A glutamate in a surface loop of diphthamide biosynthesis protein 3 (Opisthokonta) sits at the heart of the site considered here, where an antibody Fv meets it with both a salt bridge and a hydrogen bond. All structures and effects that follow are predictions from a model, and none has been checked by experiment.

Target sequence: MAYILEDYDEVDIEQMEYSKGKGIFTYPCPCGDRFEISIEELLNGEEIATCPSCSLIIKVNYLPEDLDKYALIQEEISVQSIFGV

Starting Fv: VH: EVQLQESGPSLVKPSQTLSLTCSVTGDSVSSIAWSWIRKFPGNKLEYMGYINMNGNTNYHPSLKSRISITRDTSKNQYYLQLNSVTTEDTATYYCASGPLAVWGAGTTVTVSS VL: DIVLTQSPATLSVTPGDSVSLSCRASQSVGQKLHWYQQKSHESPRLLIKYVSIRESGIPSRFSGSGSGTDFTLSINSVETEDFGMYFCQQRSSSPSTFGGGTKLEIK

The predicted pose of the binder on its target:
Amino acid sequence: MAYILEDYDEVDIEQMEYSKGKGIFTYPCPCGDRFEISIEELLNGEEIATCPSCSLIIKVNYLPEDLDKYALIQEEISVQSIFGV
Amino acid sequence: EVQLQESGPSLVKPSQTLSLTCSVTGDSVSSIAWSWIRKFPGNKLEYMGYINMNGNTNYHPSLKSRISITRDTSKNQYYLQLNSVTTEDTATYYCASGPLAVWGAGTTVTVSS
Amino acid sequence: DIVLTQSPATLSVTPGDSVSLSCRASQSVGQKLHWYQQKSHESPRLLIKYVSIRESGIPSRFSGSGSGTDFTLSINSVETEDFGMYFCQQRSSSPSTFGGGTKLEIK
Repeated sequence: MAYILEDYDEVDIEQMEYSKGKGIFTYPCPCGDRFEISIEELLNGEEIATCPSCSLIIKVNYLPEDLDKYALIQEEISVQSIFGV
Repeated sequence: EVQLQESGPSLVKPSQTLSLTCSVTGDSVSSIAWSWIRKFPGNKLEYMGYINMNGNTNYHPSLKSRISITRDTSKNQYYLQLNSVTTEDTATYYCASGPLAVWGAGTTVTVSS
Repeated sequence: DIVLTQSPATLSVTPGDSVSLSCRASQSVGQKLHWYQQKSHESPRLLIKYVSIRESGIPSRFSGSGSGTDFTLSINSVETEDFGMYFCQQRSSSPSTFGGGTKLEIK
């Protein structure tokens, strides 16, 4: 899959901050807020983190095995899985 | 590169279980999430549910009591089972990658006596 | 469930015309709005993801815009191969839902 890189940046998942309580990865947005993508979204094959305050986006680069250590956290505390049903 | 193909019966009787198979080539069935979508007569699309990389599932609430999505990594396939079908389940059924970038060709299932 | 209302239901145009298709959400979906094309006897094809990102292989005459609840798919200079159904989809809230579609047909 090819992206038009001139419209948005790519970020490796290890550059993102993970919030264990919320199950989300975040990264600084130029608007002053943070891009967000959840572990559930990544497990579903999503690659785009969106900003809750503006229309900017970033592509998150990761391999399936990068998610392994985070997948168990989703099953331990699952407020987010309840809302995903 | 990734290709999906649905297979299963084209005719199912009311009250029976509809069982469909999606065969995946070009990627492992365990490496990303996989979805089932159906299109009713009249061009209405319904997102039925998915199975994620961990094998966890998420189903449309209206189907939750009747639907099951499973996978078999050794065959590189995933499956739809829909129990207790009625004529309202008549539709074209598609398998697709989780973010719906790649779709199968679709299989039309008629539920009729 | 988030309802996506597409308008118009049918759009009759001549090749070369430029058109805009509307998708309106019953509540905000942020940027998690996607567009599909389905031609007769084919499966759906992803055109635009996340409002404005063209999928690989999609011609530049397709573009998307909008935010929140109001979204537009634009086709600049419609070609004969573009006729068919167009659907929007939200993946912001479970269950994911599709709009009712717009049929693009030859005048």

Binder residues carry the prefix H: (heavy chain) or L: (light chain), target residues carry none, and numbering is sequential along each chain. The loop glutamate is E46, held by L:R91 and L:Y50. Nearby, L:K32 pairs with E41, while CDR-H2 lies against the helical residues E40, L43 and N44. Each round is compared with the reference, the best design up to that point.

## Round 1: H:N52R

H:N52, in CDR-H2, packs against L43 and is replaced by arginine. The predicted effect is strongly negative, so the starting design remains the reference. The model finds no reliable binding mode. Although E40 offers an opposite charge nearby, arginine is probably too long for this position.

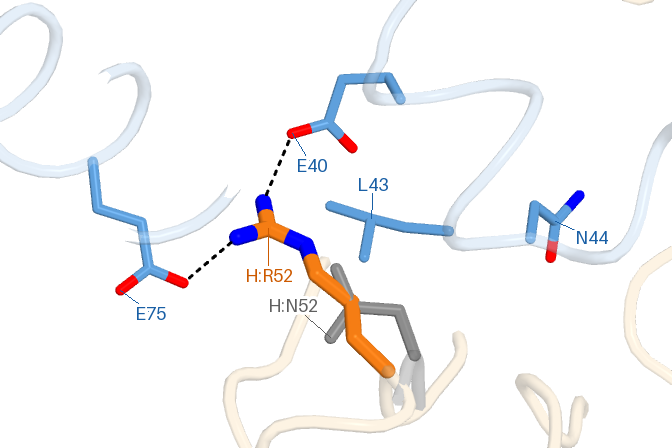
H:N52R near E40, L43, N44 and E75, with the old side chain in gray, the new one in orange and target residues in blue. Here and below, any dashes link polar atoms that lie close in one sampled model; the text counts only contacts that most of the models share.

## Round 2: H:I32D

This substitution puts aspartate in place of a CDR-H1 isoleucine that has no stable contact with the target. It is predicted to boost binding, and the variant becomes the reference. The aspartate makes no lasting contact either, but the binder repositions and H:M53 loses touch with L67. These contacts do not explain the gain, which may arise indirectly through loop shape.

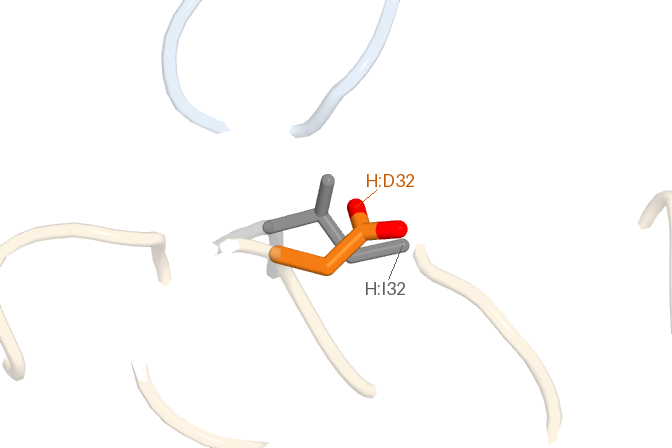
H:I32D, with no target residue near enough to show.

## Round 3: H:P99L

H:P99, in CDR-H3, rests on G45 of the target loop. Changing it to leucine brings a large predicted loss and is not kept. Leucine reaches E46 as well as G45, yet the docking geometry changes. Proline's ring restrains the backbone, and extra contact probably cannot compensate for losing that restraint.

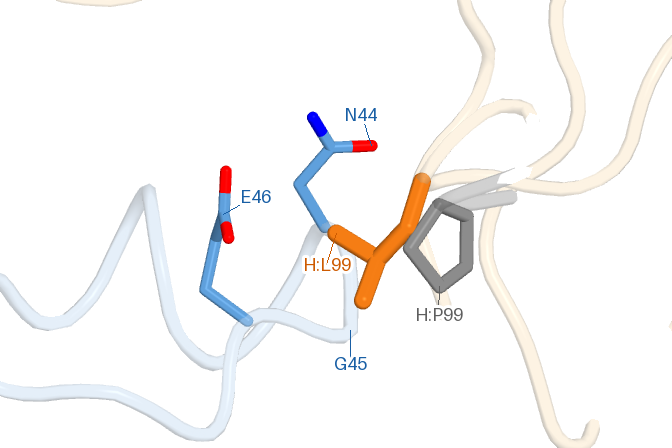
H:P99L beside N44, G45 and E46.

## Round 4: L:Y50N

The CDR-L2 tyrosine hydrogen-bonds to E46 and packs against the strand residues I48 and T50. Asparagine here is predicted to weaken binding severely, and the tyrosine stays. No well-defined complex emerges. Asparagine can form hydrogen bonds, but it likely lacks both the reach to meet E46 and the broad surface to cover the strand.

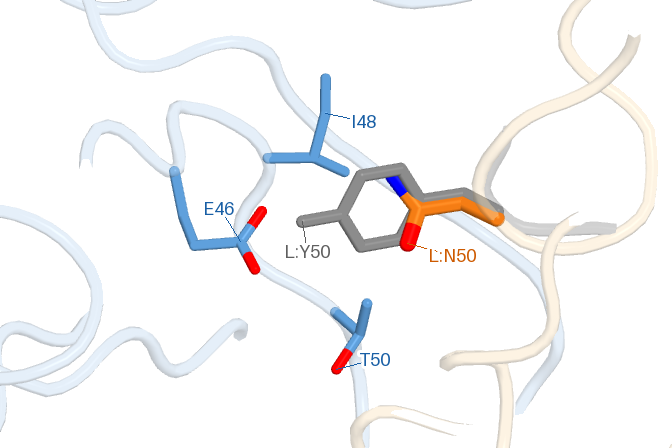
L:Y50N overlaid on the earlier pose, with E46, I48 and T50.

## Round 5: H:A33G

H:A33, in CDR-H1, packs against N44, and glycine removes its methyl group. The change is predicted to be beneficial and joins H:I32D in the reference. Glycine only grazes L43, N44 and G45, while H:N52 gains a hydrogen bond to E40. The smaller residue may let the heavy chain settle more favorably against the helix.

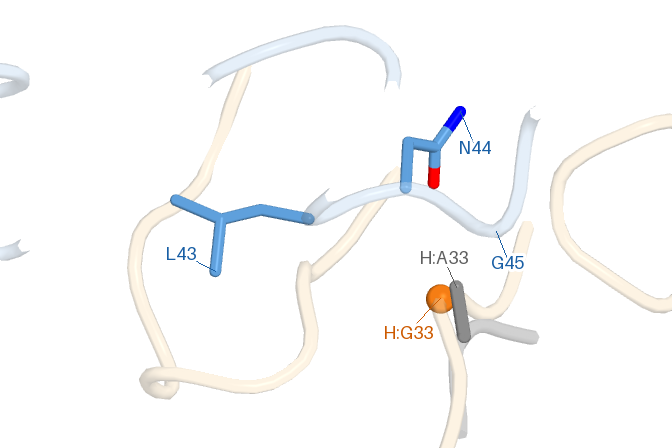
H:A33G facing L43, N44 and G45.

## Round 6: H:S30T, H:N54L and H:P99S

H:S30, in CDR-H1, has no consistent target partner; H:N54, in CDR-H2, touches L43; and H:P99 lies on G45. Together the substitutions are predicted to diminish binding sharply, and none is carried forward. The binder moves, with threonine still unengaged, leucine on L43 and serine merely brushing N44 and G45. Round 3 casts suspicion on the loss of proline, but this variant cannot separate the causes.

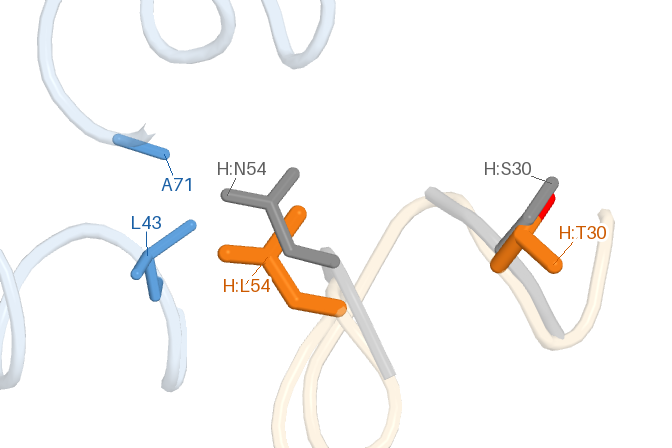
H:N54L and H:S30T, shown with L43 and A71.

## Round 7: H:N56S

Serine replaces a CDR-H2 asparagine that makes no persistent target contact. The predicted effect is negative, and the reference is unchanged. Serine also finds no partner, so the contacts leave the loss unexplained.

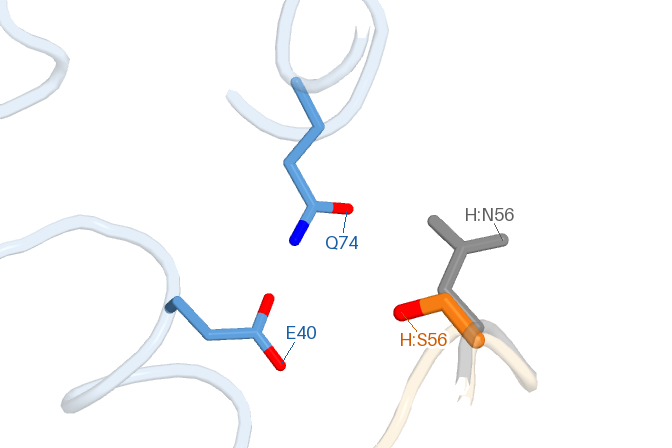
H:N56S in the vicinity of E40 and Q74.

## Round 8: H:P99S

The proline on G45 now becomes serine with no accompanying change. This is predicted to be highly deleterious and is discarded. The binder shifts, and serine has no stable hold on the target. This substitution alone could therefore account for Round 6, again suggesting that the ring matters.

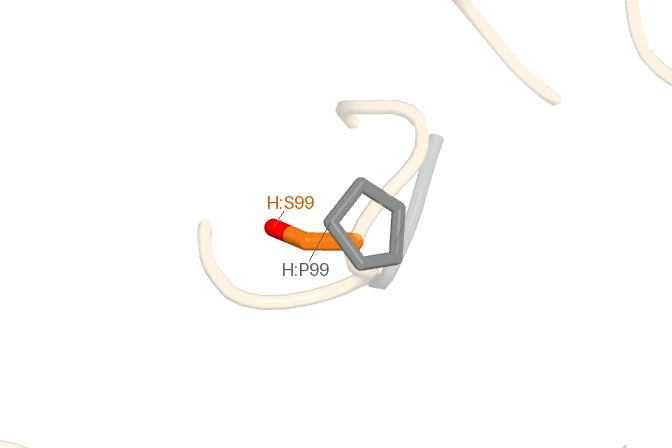
H:P99S, with the old binder overlaid on the new pose and no target residue in range.

## Round 9: H:P99G

Glycine removes the side chain that rests on G45. Another large predicted loss follows, and proline is retained. The model cannot place the binder with confidence. Larger, polar and minimal replacements have all fared poorly, consistent with a need for proline's compact shape and fixed backbone.

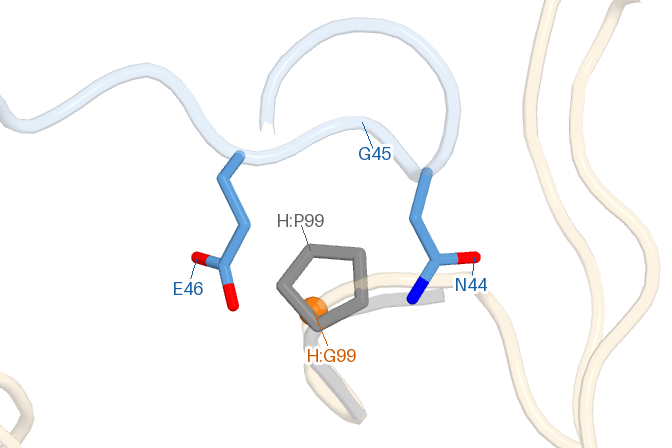
H:P99G overlaid on the earlier pose, with N44, G45 and E46.

## Round 10: H:S31L, H:M53F and L:Q31T

H:S31, in CDR-H1, lightly touches P64. H:M53 packs against L43 and P64 and forms a backbone-to-backbone hydrogen bond with L43, while L:Q31, in CDR-L1, contacts T50 and S55. The combination is predicted to weaken binding greatly, so the reference stands. Its placement on the target is uncertain. The bulkier heavy-chain residues may crowd P64, or threonine may fall short of glutamine's partners, but no single cause can be assigned.

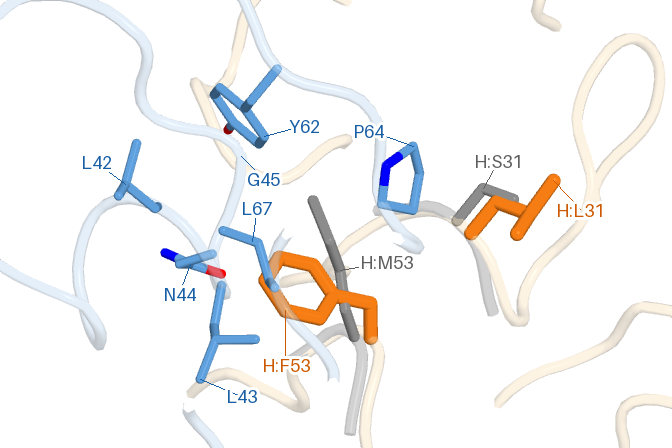
H:M53F and H:S31L overlaid on the earlier pose, with L42, L43, N44, G45, Y62, P64 and L67.

## Round 11: H:G98K

H:G98, in CDR-H3, just skims N44 and is changed to lysine. The substitution is predicted to be roughly neutral and is not adopted. Lysine forms no lasting target contact, although neighboring H:P99 now also touches E46. The added charge appears to find no partner on the target.

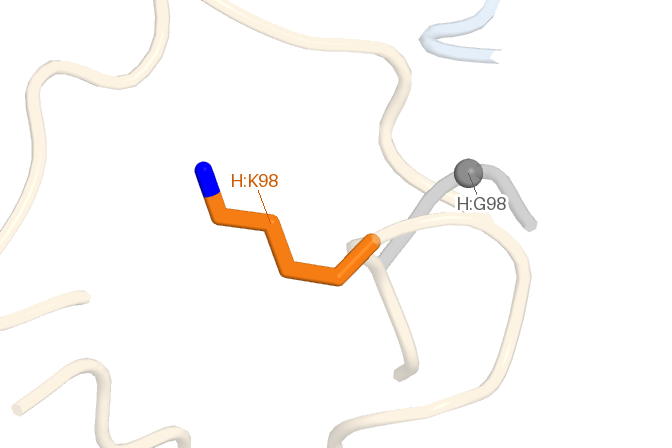
H:G98K, with the old binder overlaid on the new pose and no target residue close by.

## Round 12: H:N52I, L:Y50N and L:R91L

H:N52 hydrogen-bonds to E40 and touches L43. L:Y50 engages E46, I48 and T50, and L:R91, in CDR-L3, forms the salt bridge with E46. Replacing all three gives a large predicted loss, and the set is dropped. No dependable binding mode remains. Isoleucine and leucine cannot donate side-chain hydrogen bonds to the glutamates, but L:Y50N was damaging by itself, so their own costs are unknown.

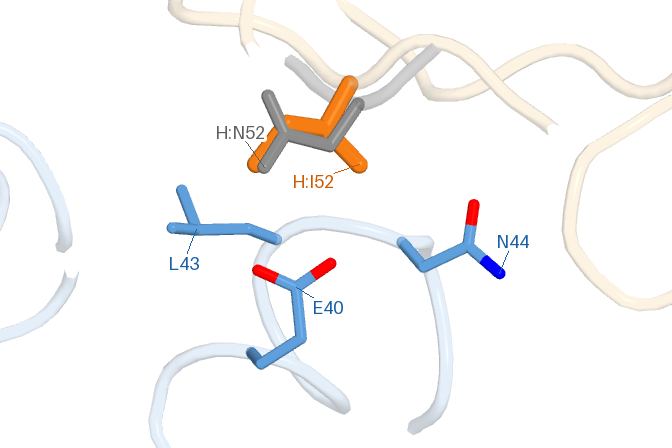
H:N52I overlaid on the earlier pose, with E40, L43 and N44.

## Round 13: H:G98R

The glycine skimming N44 now becomes arginine. The predicted effect is strongly negative, and glycine stays. The model does not settle on a convincing complex. Since lysine was tolerated, positive charge alone is an unlikely cause. The broad guanidinium group may be harder to accommodate, though the contacts do not establish this.

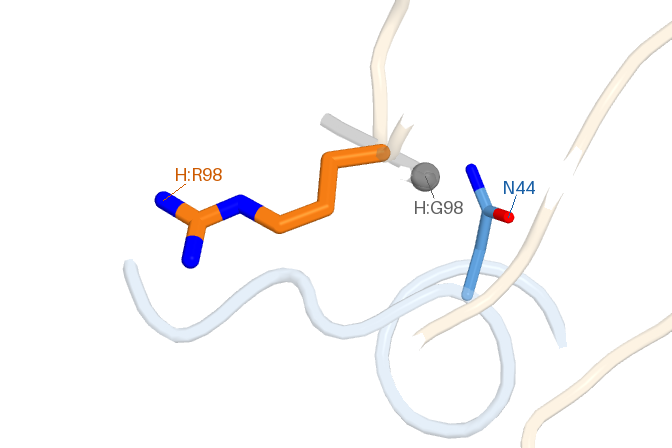
H:G98R next to N44.

## Round 14: L:K49I

This framework lysine adjoins L:Y50 but has no regular contact with the target. Isoleucine is predicted to diminish binding drastically and is not retained. The binder's position becomes unreliable, for reasons the contacts do not reveal. Lysine might support CDR-L2 or offer long-range attraction to this acidic target.

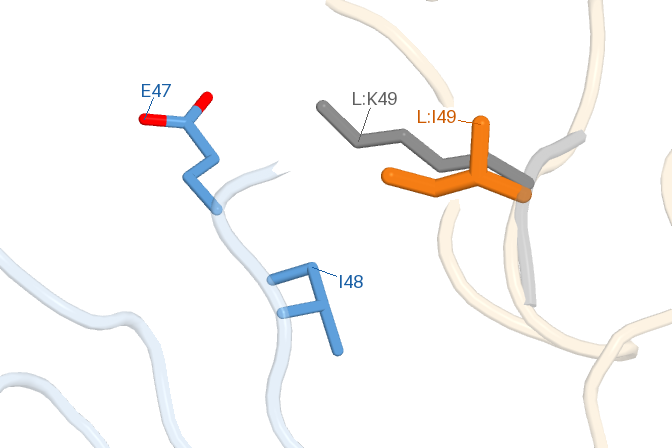
L:K49I overlaid on the earlier pose, with E47 and I48.

## Round 15: H:D32N, H:N54L and L:I53M

In the reference, H:D32 grazes L43, N44 and G45, H:N54 packs against L43, and L:I53, in CDR-L2, touches I57. The three substitutions are together predicted to strengthen binding, and all are kept. H:N32 retains the same light contacts, while H:L54 reaches A71 as well as L43. L:M53 covers Y8, I48 and I57, as isoleucine did at the start, and H:P99 adds E46. Fuller hydrophobic packing and the removal of a negative charge are both plausible contributors, but neither is isolated.

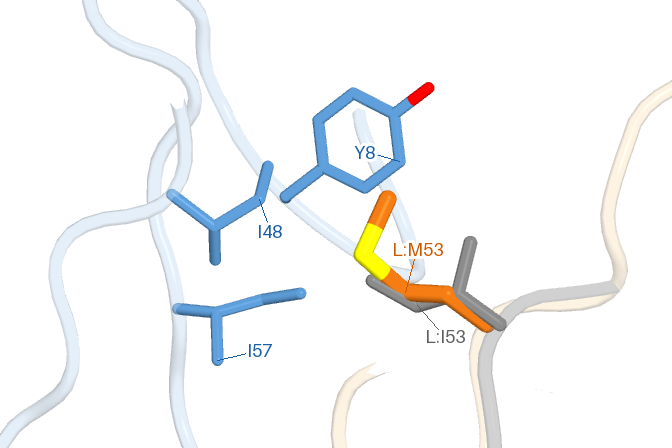
L:I53M beside Y8, I48 and I57.

## What the target favors

The Round 15 design is the best overall, with a confidently modelled interface and a large predicted gain over the start. It differs by H:I32N, H:A33G, H:N54L and L:I53M.

Final Fv: VH: EVQLQESGPSLVKPSQTLSLTCSVTGDSVSSNGWSWIRKFPGNKLEYMGYINMLGNTNYHPSLKSRISITRDTSKNQYYLQLNSVTTEDTATYYCASGPLAVWGAGTTVTVSS VL: DIVLTQSPATLSVTPGDSVSLSCRASQSVGQKLHWYQQKSHESPRLLIKYVSMRESGIPSRFSGSGSGTDFTLSINSVETEDFGMYFCQQRSSSPSTFGGGTKLEIK

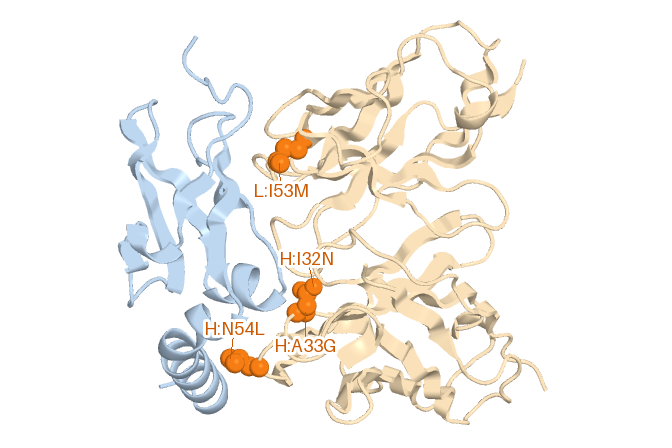
The final complex, with the target in pale blue, the binder in pale orange and side chains that differ from the start as orange spheres.

The predictions favor a binder that gives the target's glutamates polar partners: L:R91 and L:Y50 for E46, L:K32 for E41, and H:Y50 and H:N52 for E40. Nonpolar side chains lie on either side, with H:M53 and H:L54 covering L43, P64 and A71, and L:M53 covering Y8, I48 and I57. Among these positions, single substitutions support only H:N52 and L:Y50 directly.

Against the stretch from L43 to E46, the model prefers glycine at H:33 and a rigid proline at H:99. It disfavors replacing that proline, shortening L:Y50 to asparagine, or putting arginine at H:52 or H:98. H:N56 and L:K49 also appear worth preserving, even though neither makes a stable contact with the target.